# Minibinder mutations against a RelE/ParE family toxin

The target was a type II toxin-antitoxin system RelE/ParE family toxin from Bacteroidota, possibly a single domain of it.

Target sequence: MSKKIVLSKRAARNLENLLEYLETKWSKRIKDNFIKKLDRTLNIIKDRPESSTKSEIIKGLYRNVITKQTTVYYKFDSEKLYIVTIFDTRQNLSILKKEAEL

Starting binder sequence: MSEERRRREAFAEGLFEFILSLIRRAARSGDSRLAKALIEAALDYYAFLQIFETLYLGGPSDWPTEGEASQ

Here is the predicted structure of the unmutated complex.
């Protein structure tokens, strides 16, 4: 039985910001391709959530690569799949460079 | 917010700033391999901070209400 996907408010905001970043800084085609890969990844995770890579640092945390630049981090129980964050290296590298004043 | 939580947040931010300072030093010295490795470490730590904030610093309000699920 497929689990219900639940996004944290942080993960939902991160996804909105990521989609806007991809469209404005790159293209609608890149955004649409990401959405397709995200959907594929979520369907795989819903079906076999334990098959993804486990975190060595946080117990019960899993990760799955959506694209070369984007990873979803999640937890799950018997009923639900909890999306904790979606992390994109391009977007976060831009933030990191700003904070390092590079 | 408890004093312990504030202390943990300050420590986590201080470590992030320390990593940034190492990146600046490596970049100034022209050590591009070290700078790249430190940037990769900083990105991993930043992902950890986002996860930590969601799992441990947020509360039930960080997640959609059960009203949505029970409807």
């Amino acid at each position: 039985m497929s689990k219900k996907i639940v996004l944290s408010k942080r993960a939902a905001r991160n996804l909105e910001n990521l989609l806007e970043y991809l469209e404005t800084k790159w293209s609608k085609r890149i955004k649409d391709n990401f959405i397709k890969k995200l959907d594929r990844t979520l369907n795989i995770i819903k079906d076999r959530p334990e098959s993804s890579t486990k975190s060595e640092i946080i117990k019960g945390l899993y990760r799955n690569v959506i694209t070369k630049q984007t990873t979803v981090y999640y937890k799950f129980d018997s009923e639900k799949l909890y999306i904790v964050t979606i992390f994109d290296t391009r977007q976060n590298l831009s933030i990191l460079k700003k904070e390092a004043e590079l | 917010m408890s004093e312990e939580r504030r202390r943990r947040e300050a420590f986590a931010e201080g470590l992030f700033e320390f990593i940034l300072s190492l990146i600046r030093r490596a970049a100034r010295s022209g050590d591009s391999r070290l700078a790249k490795a430190l940037i990769e470490a900083a990105l991993d730590y930043y992902a950890f901070l986002q996860i930590f904030e969601t799992l441990y610093l947020g509360g039930p309000s960080d997640w959609p209400t059960e009203g949505e699920a029970s409807q």

All structures and binding effects here were predicted rather than measured, so experiments might show something different.

Step 1. Binder leucine 20 was changed to phenylalanine, alanine 42 to tyrosine and tryptophan 63 to glutamine. Leu20 had touched target Leu96, Glu99 and Ala100, Ala42 target Leu96, and Trp63 target Val6, Leu7, Ser8 and Tyr82. With the starting design as the baseline, the mutations lowered predicted affinity. No reliable complex emerged, possibly because of crowding near target Leu96 or the loss of the broad tryptophan ring.

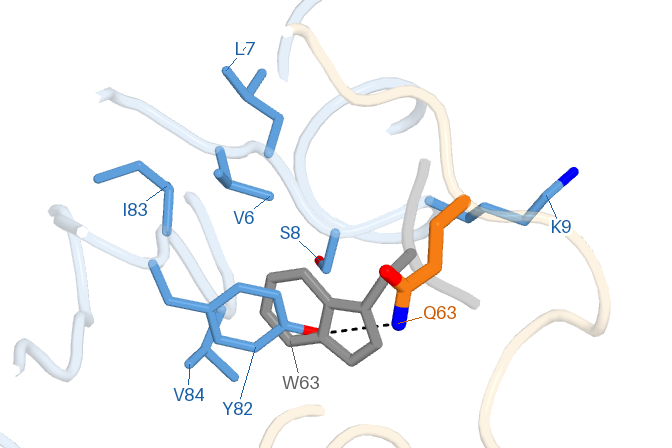
Tryptophan 63 to glutamine, with the old side chain gray, the new one orange, and target residues including Val6 and Tyr82 blue. Each close-up shows one of several predicted models, with close polar atoms joined by dashes; the description keeps to bonds found in a majority of the models.

Step 2. In the binder's second helix, isoleucine 39 went to phenylalanine, tyrosine 46 to tryptophan and alanine 47 to aspartate. Ile39 had grazed target Leu93 and Leu96, Tyr46 had met target Phe87, Asn92 and Ile95, and Ala47 target Phe87. With these introduced, predicted affinity fell. The binder could not be placed confidently, perhaps because a charge now faced an aromatic ring, or because the larger side chains did not fit.

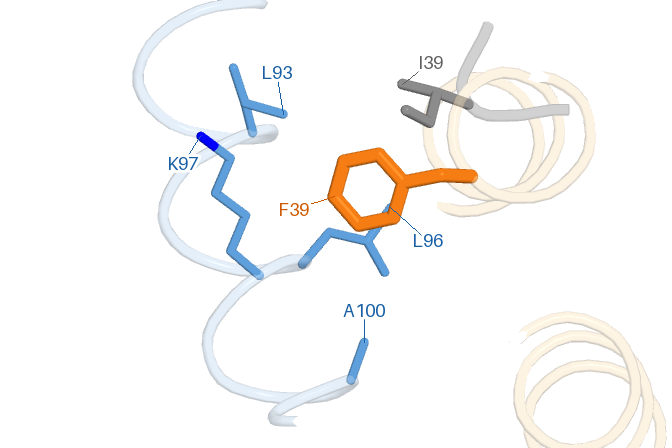
Isoleucine 39 to phenylalanine, with target Leu93 and Leu96.

Step 3. Binder tyrosine 46, which lay against target Phe87, Asn92 and Ile95, was changed to glutamate. Predicted binding was on a par with the running best, and the mutation was not kept. Glu46 touched only target Phe87, suggesting that the tyrosine ring was dispensable.

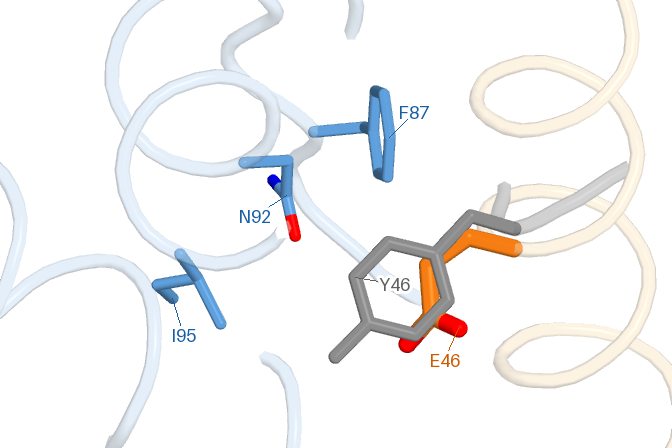
Tyrosine 46 to glutamate, with target Phe87, Asn92 and Ile95.

Step 4. Binder leucine 43, in contact with target Asn92 and Leu93, became phenylalanine. In the modelled complex, this was an affinity-reducing change. No dependable pose resulted, and the rigid ring may have been too bulky for the space leucine filled.

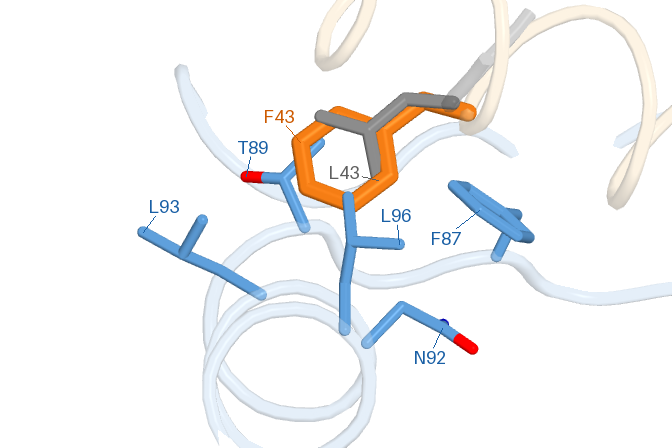
Leucine 43 to phenylalanine, with target Phe87, Asn92 and Leu93.

Step 5. Binder tyrosine 45 went to arginine, tyrosine 46 to aspartate and threonine 54 to valine. Tyr45 had lacked a consistent partner, Tyr46 had touched target Phe87, Asn92 and Ile95, and Thr54 target Val84. With these present, the binder's hold was predicted to loosen. Its placement was uncertain, so the loss of threonine's hydroxyl was only one possible cause.

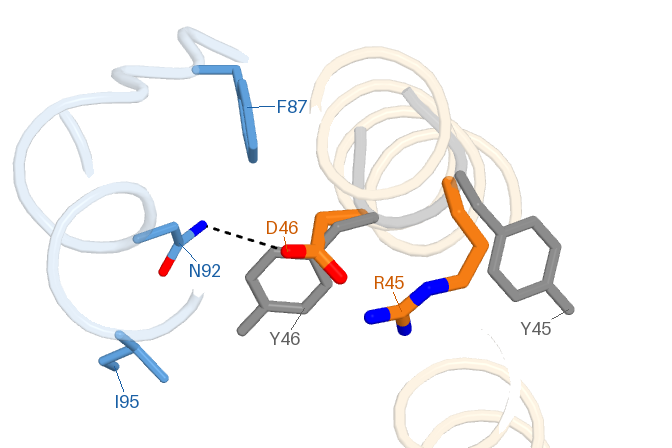
Tyrosine 46 to aspartate and tyrosine 45 to arginine, with target Phe87, Asn92 and Ile95.

Step 6. Binder arginine 24 went to isoleucine, glutamine 50 to isoleucine and threonine 54 to glutamate. Arg24 had hydrogen-bonded to the backbone of target Glu99 and Ala100. Gln50 had bonded to target Thr85 and touched Phe87, while Thr54 had met target Val84. Against the running best, the mutations lowered computed affinity. No trustworthy pose remained, plausibly because isoleucine side chains cannot form hydrogen bonds, though the new charge may also have mattered.

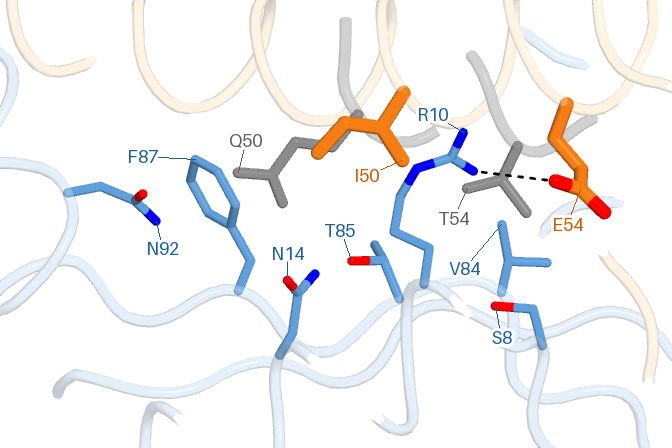
Glutamine 50 to isoleucine and threonine 54 to glutamate, with target Val84, Thr85 and Phe87.

Step 7. Binder glutamate 53 was changed to arginine, threonine 54 to aspartate and proline 64 to leucine. Glu53 had formed a salt bridge with target Arg10, while Thr54 and Pro64 had touched target Val84 and Val6, respectively. Once these were introduced, predicted affinity fell. The complex was unresolved, but Arg53 may have repelled target Arg10, and Asp54 may have suited the nonpolar valine poorly.

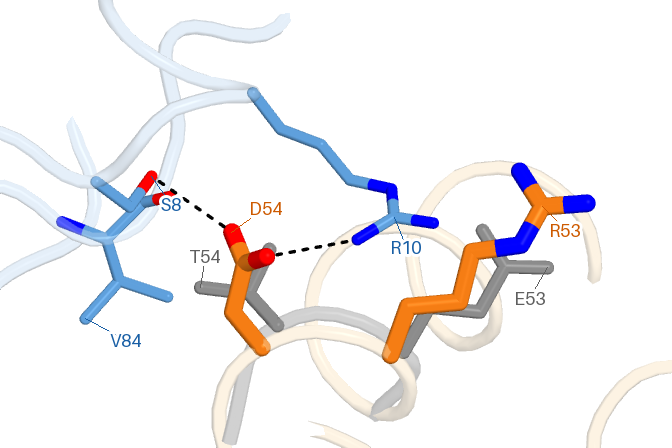
Threonine 54 to aspartate and glutamate 53 to arginine, with target Ser8, Arg10 and Val84.

Step 8. Binder phenylalanine 48 went to glutamate, threonine 54 to aspartate and serine 61 to aspartate. Phe48 had touched target Ile58 and Thr54 target Val84, while the Ser61 backbone had bonded to target Lys9. The result for predicted binding was a loss relative to the running best. There was no reliable pose to inspect, though Asp54, shared with step 7, was a reasonable suspect.

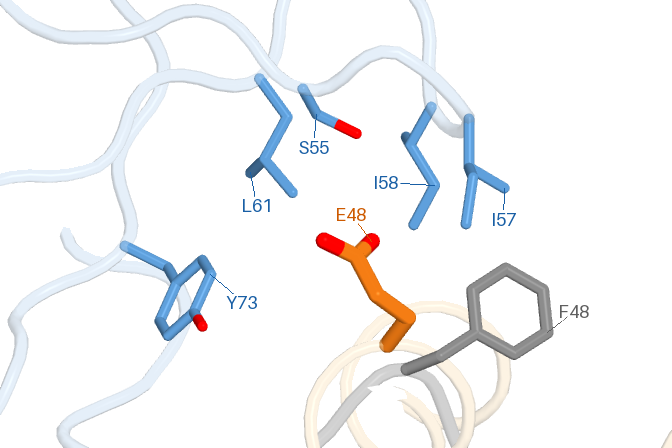
Phenylalanine 48 to glutamate, with target Ile57, Ile58 and Leu61.

Step 9. Binder glutamate 9 went to isoleucine, lysine 36 to glutamate and serine 61 to aspartate. Only Ser61 had made a steady contact, its backbone bond to target Lys9. In the modelled complex, the combination was affinity-enhancing, and it became the running best. Asp61 kept that bond, Ile9 and Glu36 stayed off the interface, and binder Gln50 gained contact with target Arg10. A negative charge near target Lys9 may have helped, but no mutation was tested alone.

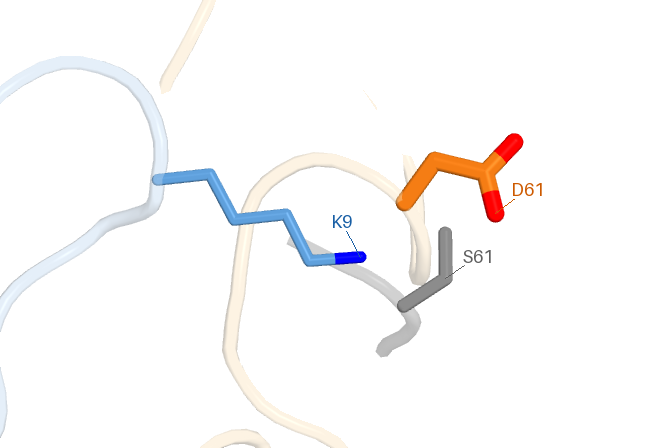
Serine 61 to aspartate, with target Lys9.

Step 10. Binder arginine 8 was changed to lysine, proline 64 to leucine and alanine 69 to glutamate. Of these, only Pro64 had consistently touched the target, at Val6. The binder's grip was predicted to stay about the same, and the set was not kept. Leu64 touched target Leu7 and Lys9 and made a backbone hydrogen bond with Leu7, perhaps an even trade for proline's rigidity.

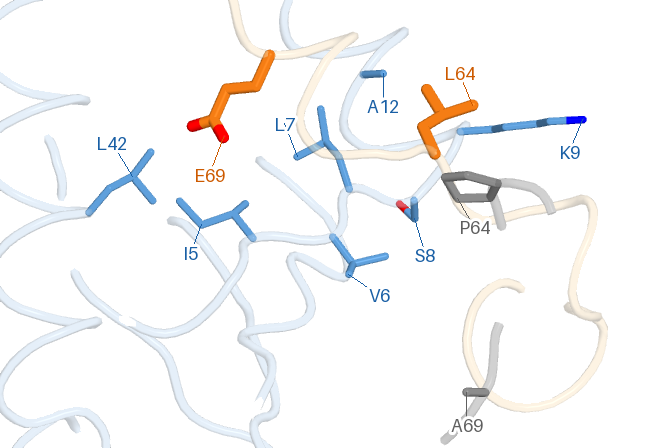
Proline 64 to leucine and alanine 69 to glutamate, with target Val6, Leu7 and Lys9.

Step 11. Binder glutamate 66, which only brushed target Lys80, was shortened to aspartate. Predicted affinity stayed near the baseline, leaving the running best unchanged. Asp66 formed a salt bridge with target Lys80 and a backbone hydrogen bond to target Lys4. Such loop contacts may have added little because water competes for them.

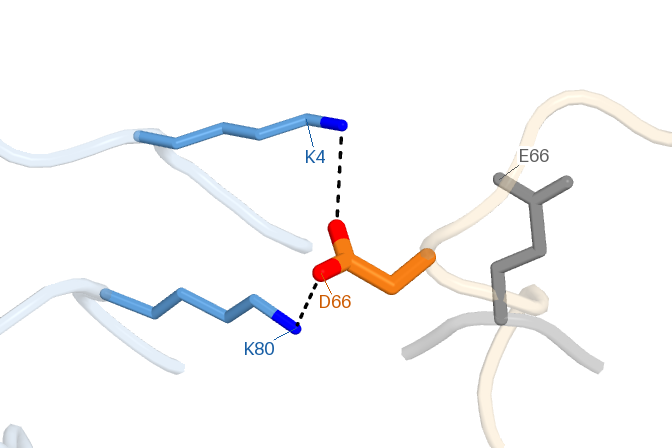
Glutamate 66 to aspartate, with target Lys4 and Lys80.

Step 12. Binder glycine 30, in the loop between the helices and without a steady target contact, became serine. With this introduced, predicted affinity rose sharply, and the variant became the running best. Ser30 also lacked a target partner, but binder Phe16 now met target Glu99, and binder Ile19 and Ile23 met target Leu96. Binder Arg24 lost its bond to target Glu99, and Ala42 its contact with target Leu96. Serine, being less flexible than glycine, may have constrained the loop and reseated the first helix.

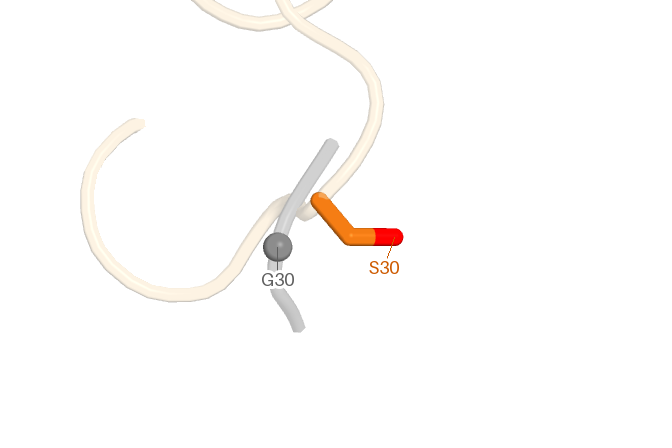
Glycine 30 to serine, with the earlier binder laid onto the variant's pose and no target residue near enough to draw.

Step 13. Binder leucine 55, resting on target Lys75 and Val84, was changed to glutamine. For predicted binding, the result was a large loss relative to the running best. Gln55 still touched target Val84 but no longer Lys75. A polar amide was probably a poor substitute for leucine against valine and the hydrocarbon stem of lysine.

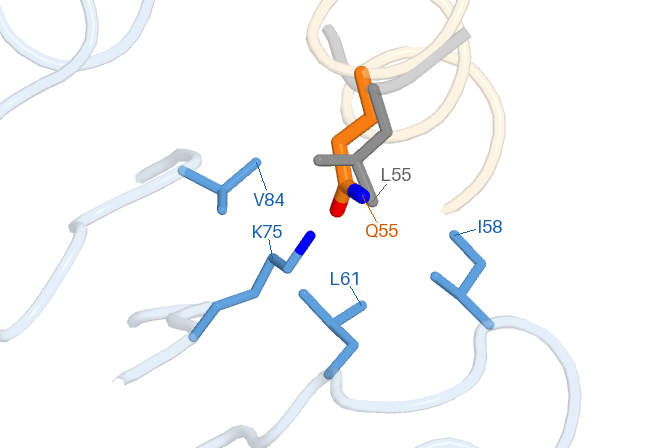
Leucine 55 to glutamine, with target Lys75 and Val84.

Step 14. Binder glutamate 68, salt-bridged to target Lys9, went to lysine. The change was about affinity-neutral in the model and was not kept. Lys68 found no steady partner, suggesting that this bridge near the binder's end had contributed little.

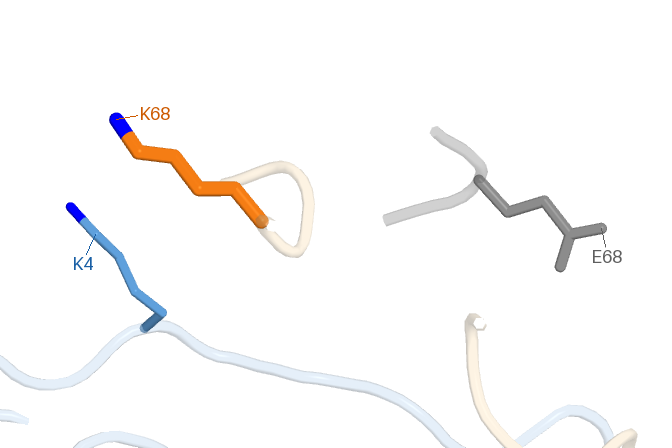
Glutamate 68 to lysine, with target Lys4 and the earlier binder laid onto the variant's pose.

Step 15. Binder tyrosine 46, now against target Phe87, Asn92 and Leu96, was again changed to glutamate. The binder's hold was predicted to remain much the same, and tyrosine stayed. Glu46 retained target Phe87 and Leu96, so its methylene groups may have supplied enough packing.

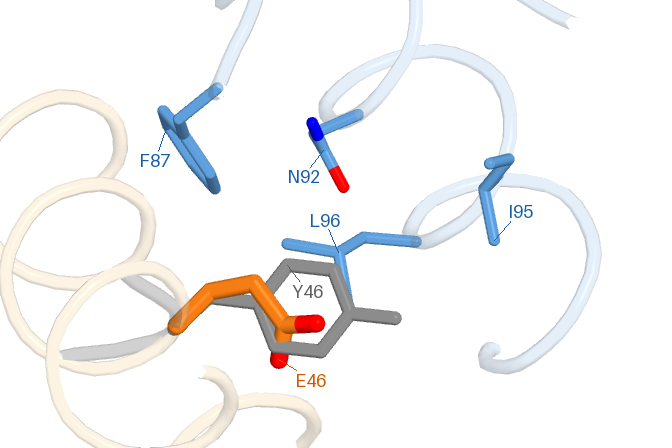
Tyrosine 46 to glutamate, with target Phe87, Asn92 and Leu96.

Step 16. Binder glutamine 50 went to arginine, glutamate 53 to tryptophan and alanine 69 to tyrosine. Gln50 had touched target Arg10 and Phe87 and hydrogen-bonded to target Asn14, Thr85 and Asn92. Glu53 had paired with target Arg10, while Ala69 had no regular partner. Against the running best, the mutations greatly lowered predicted affinity. No convincing complex formed, plausibly because the glutamine's bonds and the salt bridge were lost while a positive charge arrived beside target Arg10.

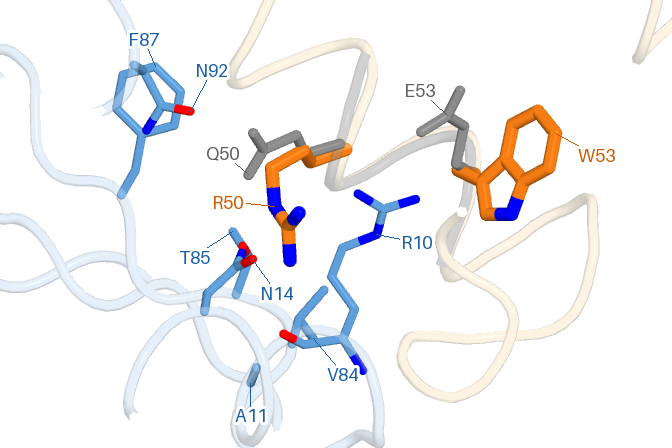
Glutamine 50 to arginine and glutamate 53 to tryptophan, laid onto the earlier design's pose, with target Arg10, Asn14 and Thr85.

Step 17. Binder phenylalanine 16 went to histidine, phenylalanine 48 to glutamate and proline 64 to leucine. They had touched target Glu99, Ile58 and Val6, respectively. With these introduced, predicted affinity held roughly steady, and none was kept. His16 hydrogen-bonded to target Glu99, Glu48 only skimmed target Ile57 and Ile58, and Leu64 again bonded to the backbone of target Leu7. New bonds may have offset lost packing, and the result cast further suspicion on Asp54 in step 8.

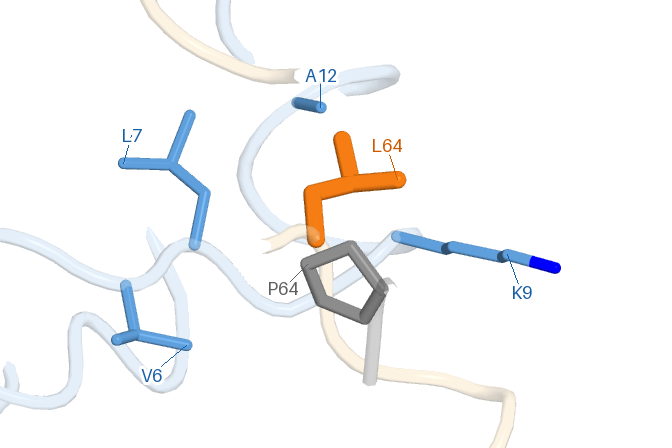
Proline 64 to leucine, with target Val6, Leu7 and Lys9.

Step 18. Binder isoleucine 19 was changed to leucine, leucine 20 to phenylalanine and glutamine 50 to methionine. Ile19 had touched target Leu96 and Leu20 target Glu99 and Ala100, while Gln50 had bonded to target Asn14, Thr85 and Asn92. Predicted binding showed a large loss relative to the running best. Leu19 kept its contact and Phe20 met target Leu96 and Glu99, but Met50 touched only target Phe87. The missing hydrogen bonds were a likely cause, although binder Phe16 and Ile23 also lost contact with target Glu99 and Lys97, respectively.

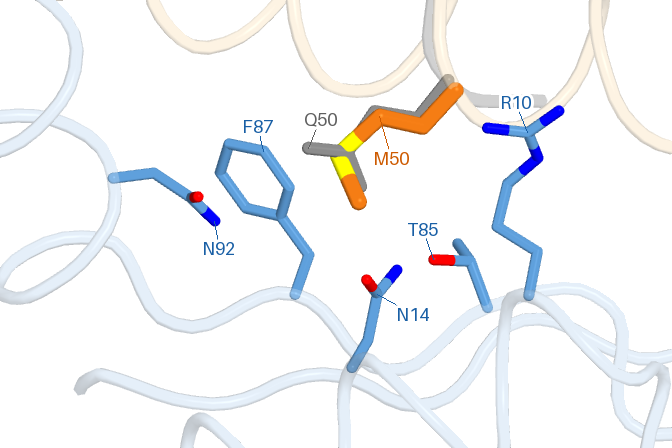
Glutamine 50 to methionine, with target Asn14, Thr85, Phe87 and Asn92.

Step 19. Binder threonine 54, which hydrogen-bonded to target Arg10 and touched target Val84, became glutamine. In the modelled complex, this was roughly affinity-neutral and was not kept. Gln54 stayed against target Val84 and bonded to target Ser8 instead, suggesting that another uncharged polar residue could serve here.

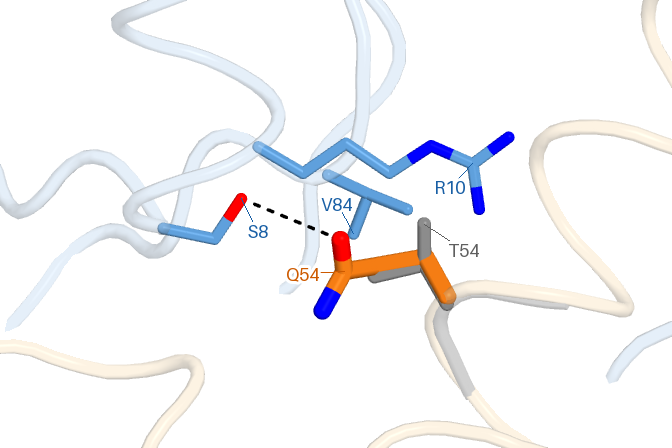
Threonine 54 to glutamine, with target Ser8, Arg10 and Val84.

The overall best was the design from step 12, predicted to bind far better than the start. It carried glutamate 9 to isoleucine, glycine 30 to serine, lysine 36 to glutamate and serine 61 to aspartate.

Final binder sequence: MSEERRRRIAFAEGLFEFILSLIRRAARSSDSRLAEALIEAALDYYAFLQIFETLYLGGPDDWPTEGEASQ

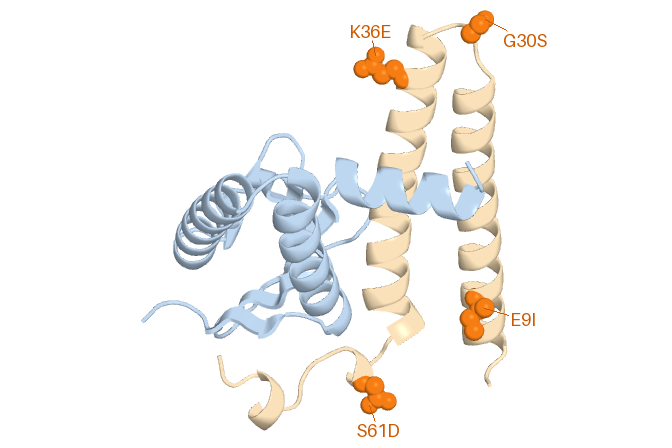
The final complex, with the target pale blue, the binder pale orange and side chains that differ from the start as orange spheres.

The predictions favored a second helix combining nonpolar packing with well-placed polar groups. Leucine suited binder position 43, against target Phe87 and Leu93, and position 55, against target Lys75 and Val84. Binder Ile51 lay on target Ile58, Leu61, Tyr73 and Val84 but was never varied. Binder Gln50 supplied an amide for target Asn14, Thr85 and Asn92, and Glu53 an acid for target Arg10, though both were replaced only in combinations. Binder position 54 accepted threonine or glutamine.

On either side, the favored design laid the nonpolar Phe16, Ile19, Leu20 and Ile23 along target Leu96 to Ala100, apparently helped by binder Ser30, and spread Trp63 across the target strands around Val6 and Tyr82. Binder positions 46, 64, 66 and 68 tolerated some substitutions without predicted gain. The clearest things to avoid were phenylalanine at binder position 43 and glutamine at 55. Less certainly, the predictions also disfavored an acid at 54, phenylalanine at 20, and removal of the binder's Gln50, Glu53 or Trp63.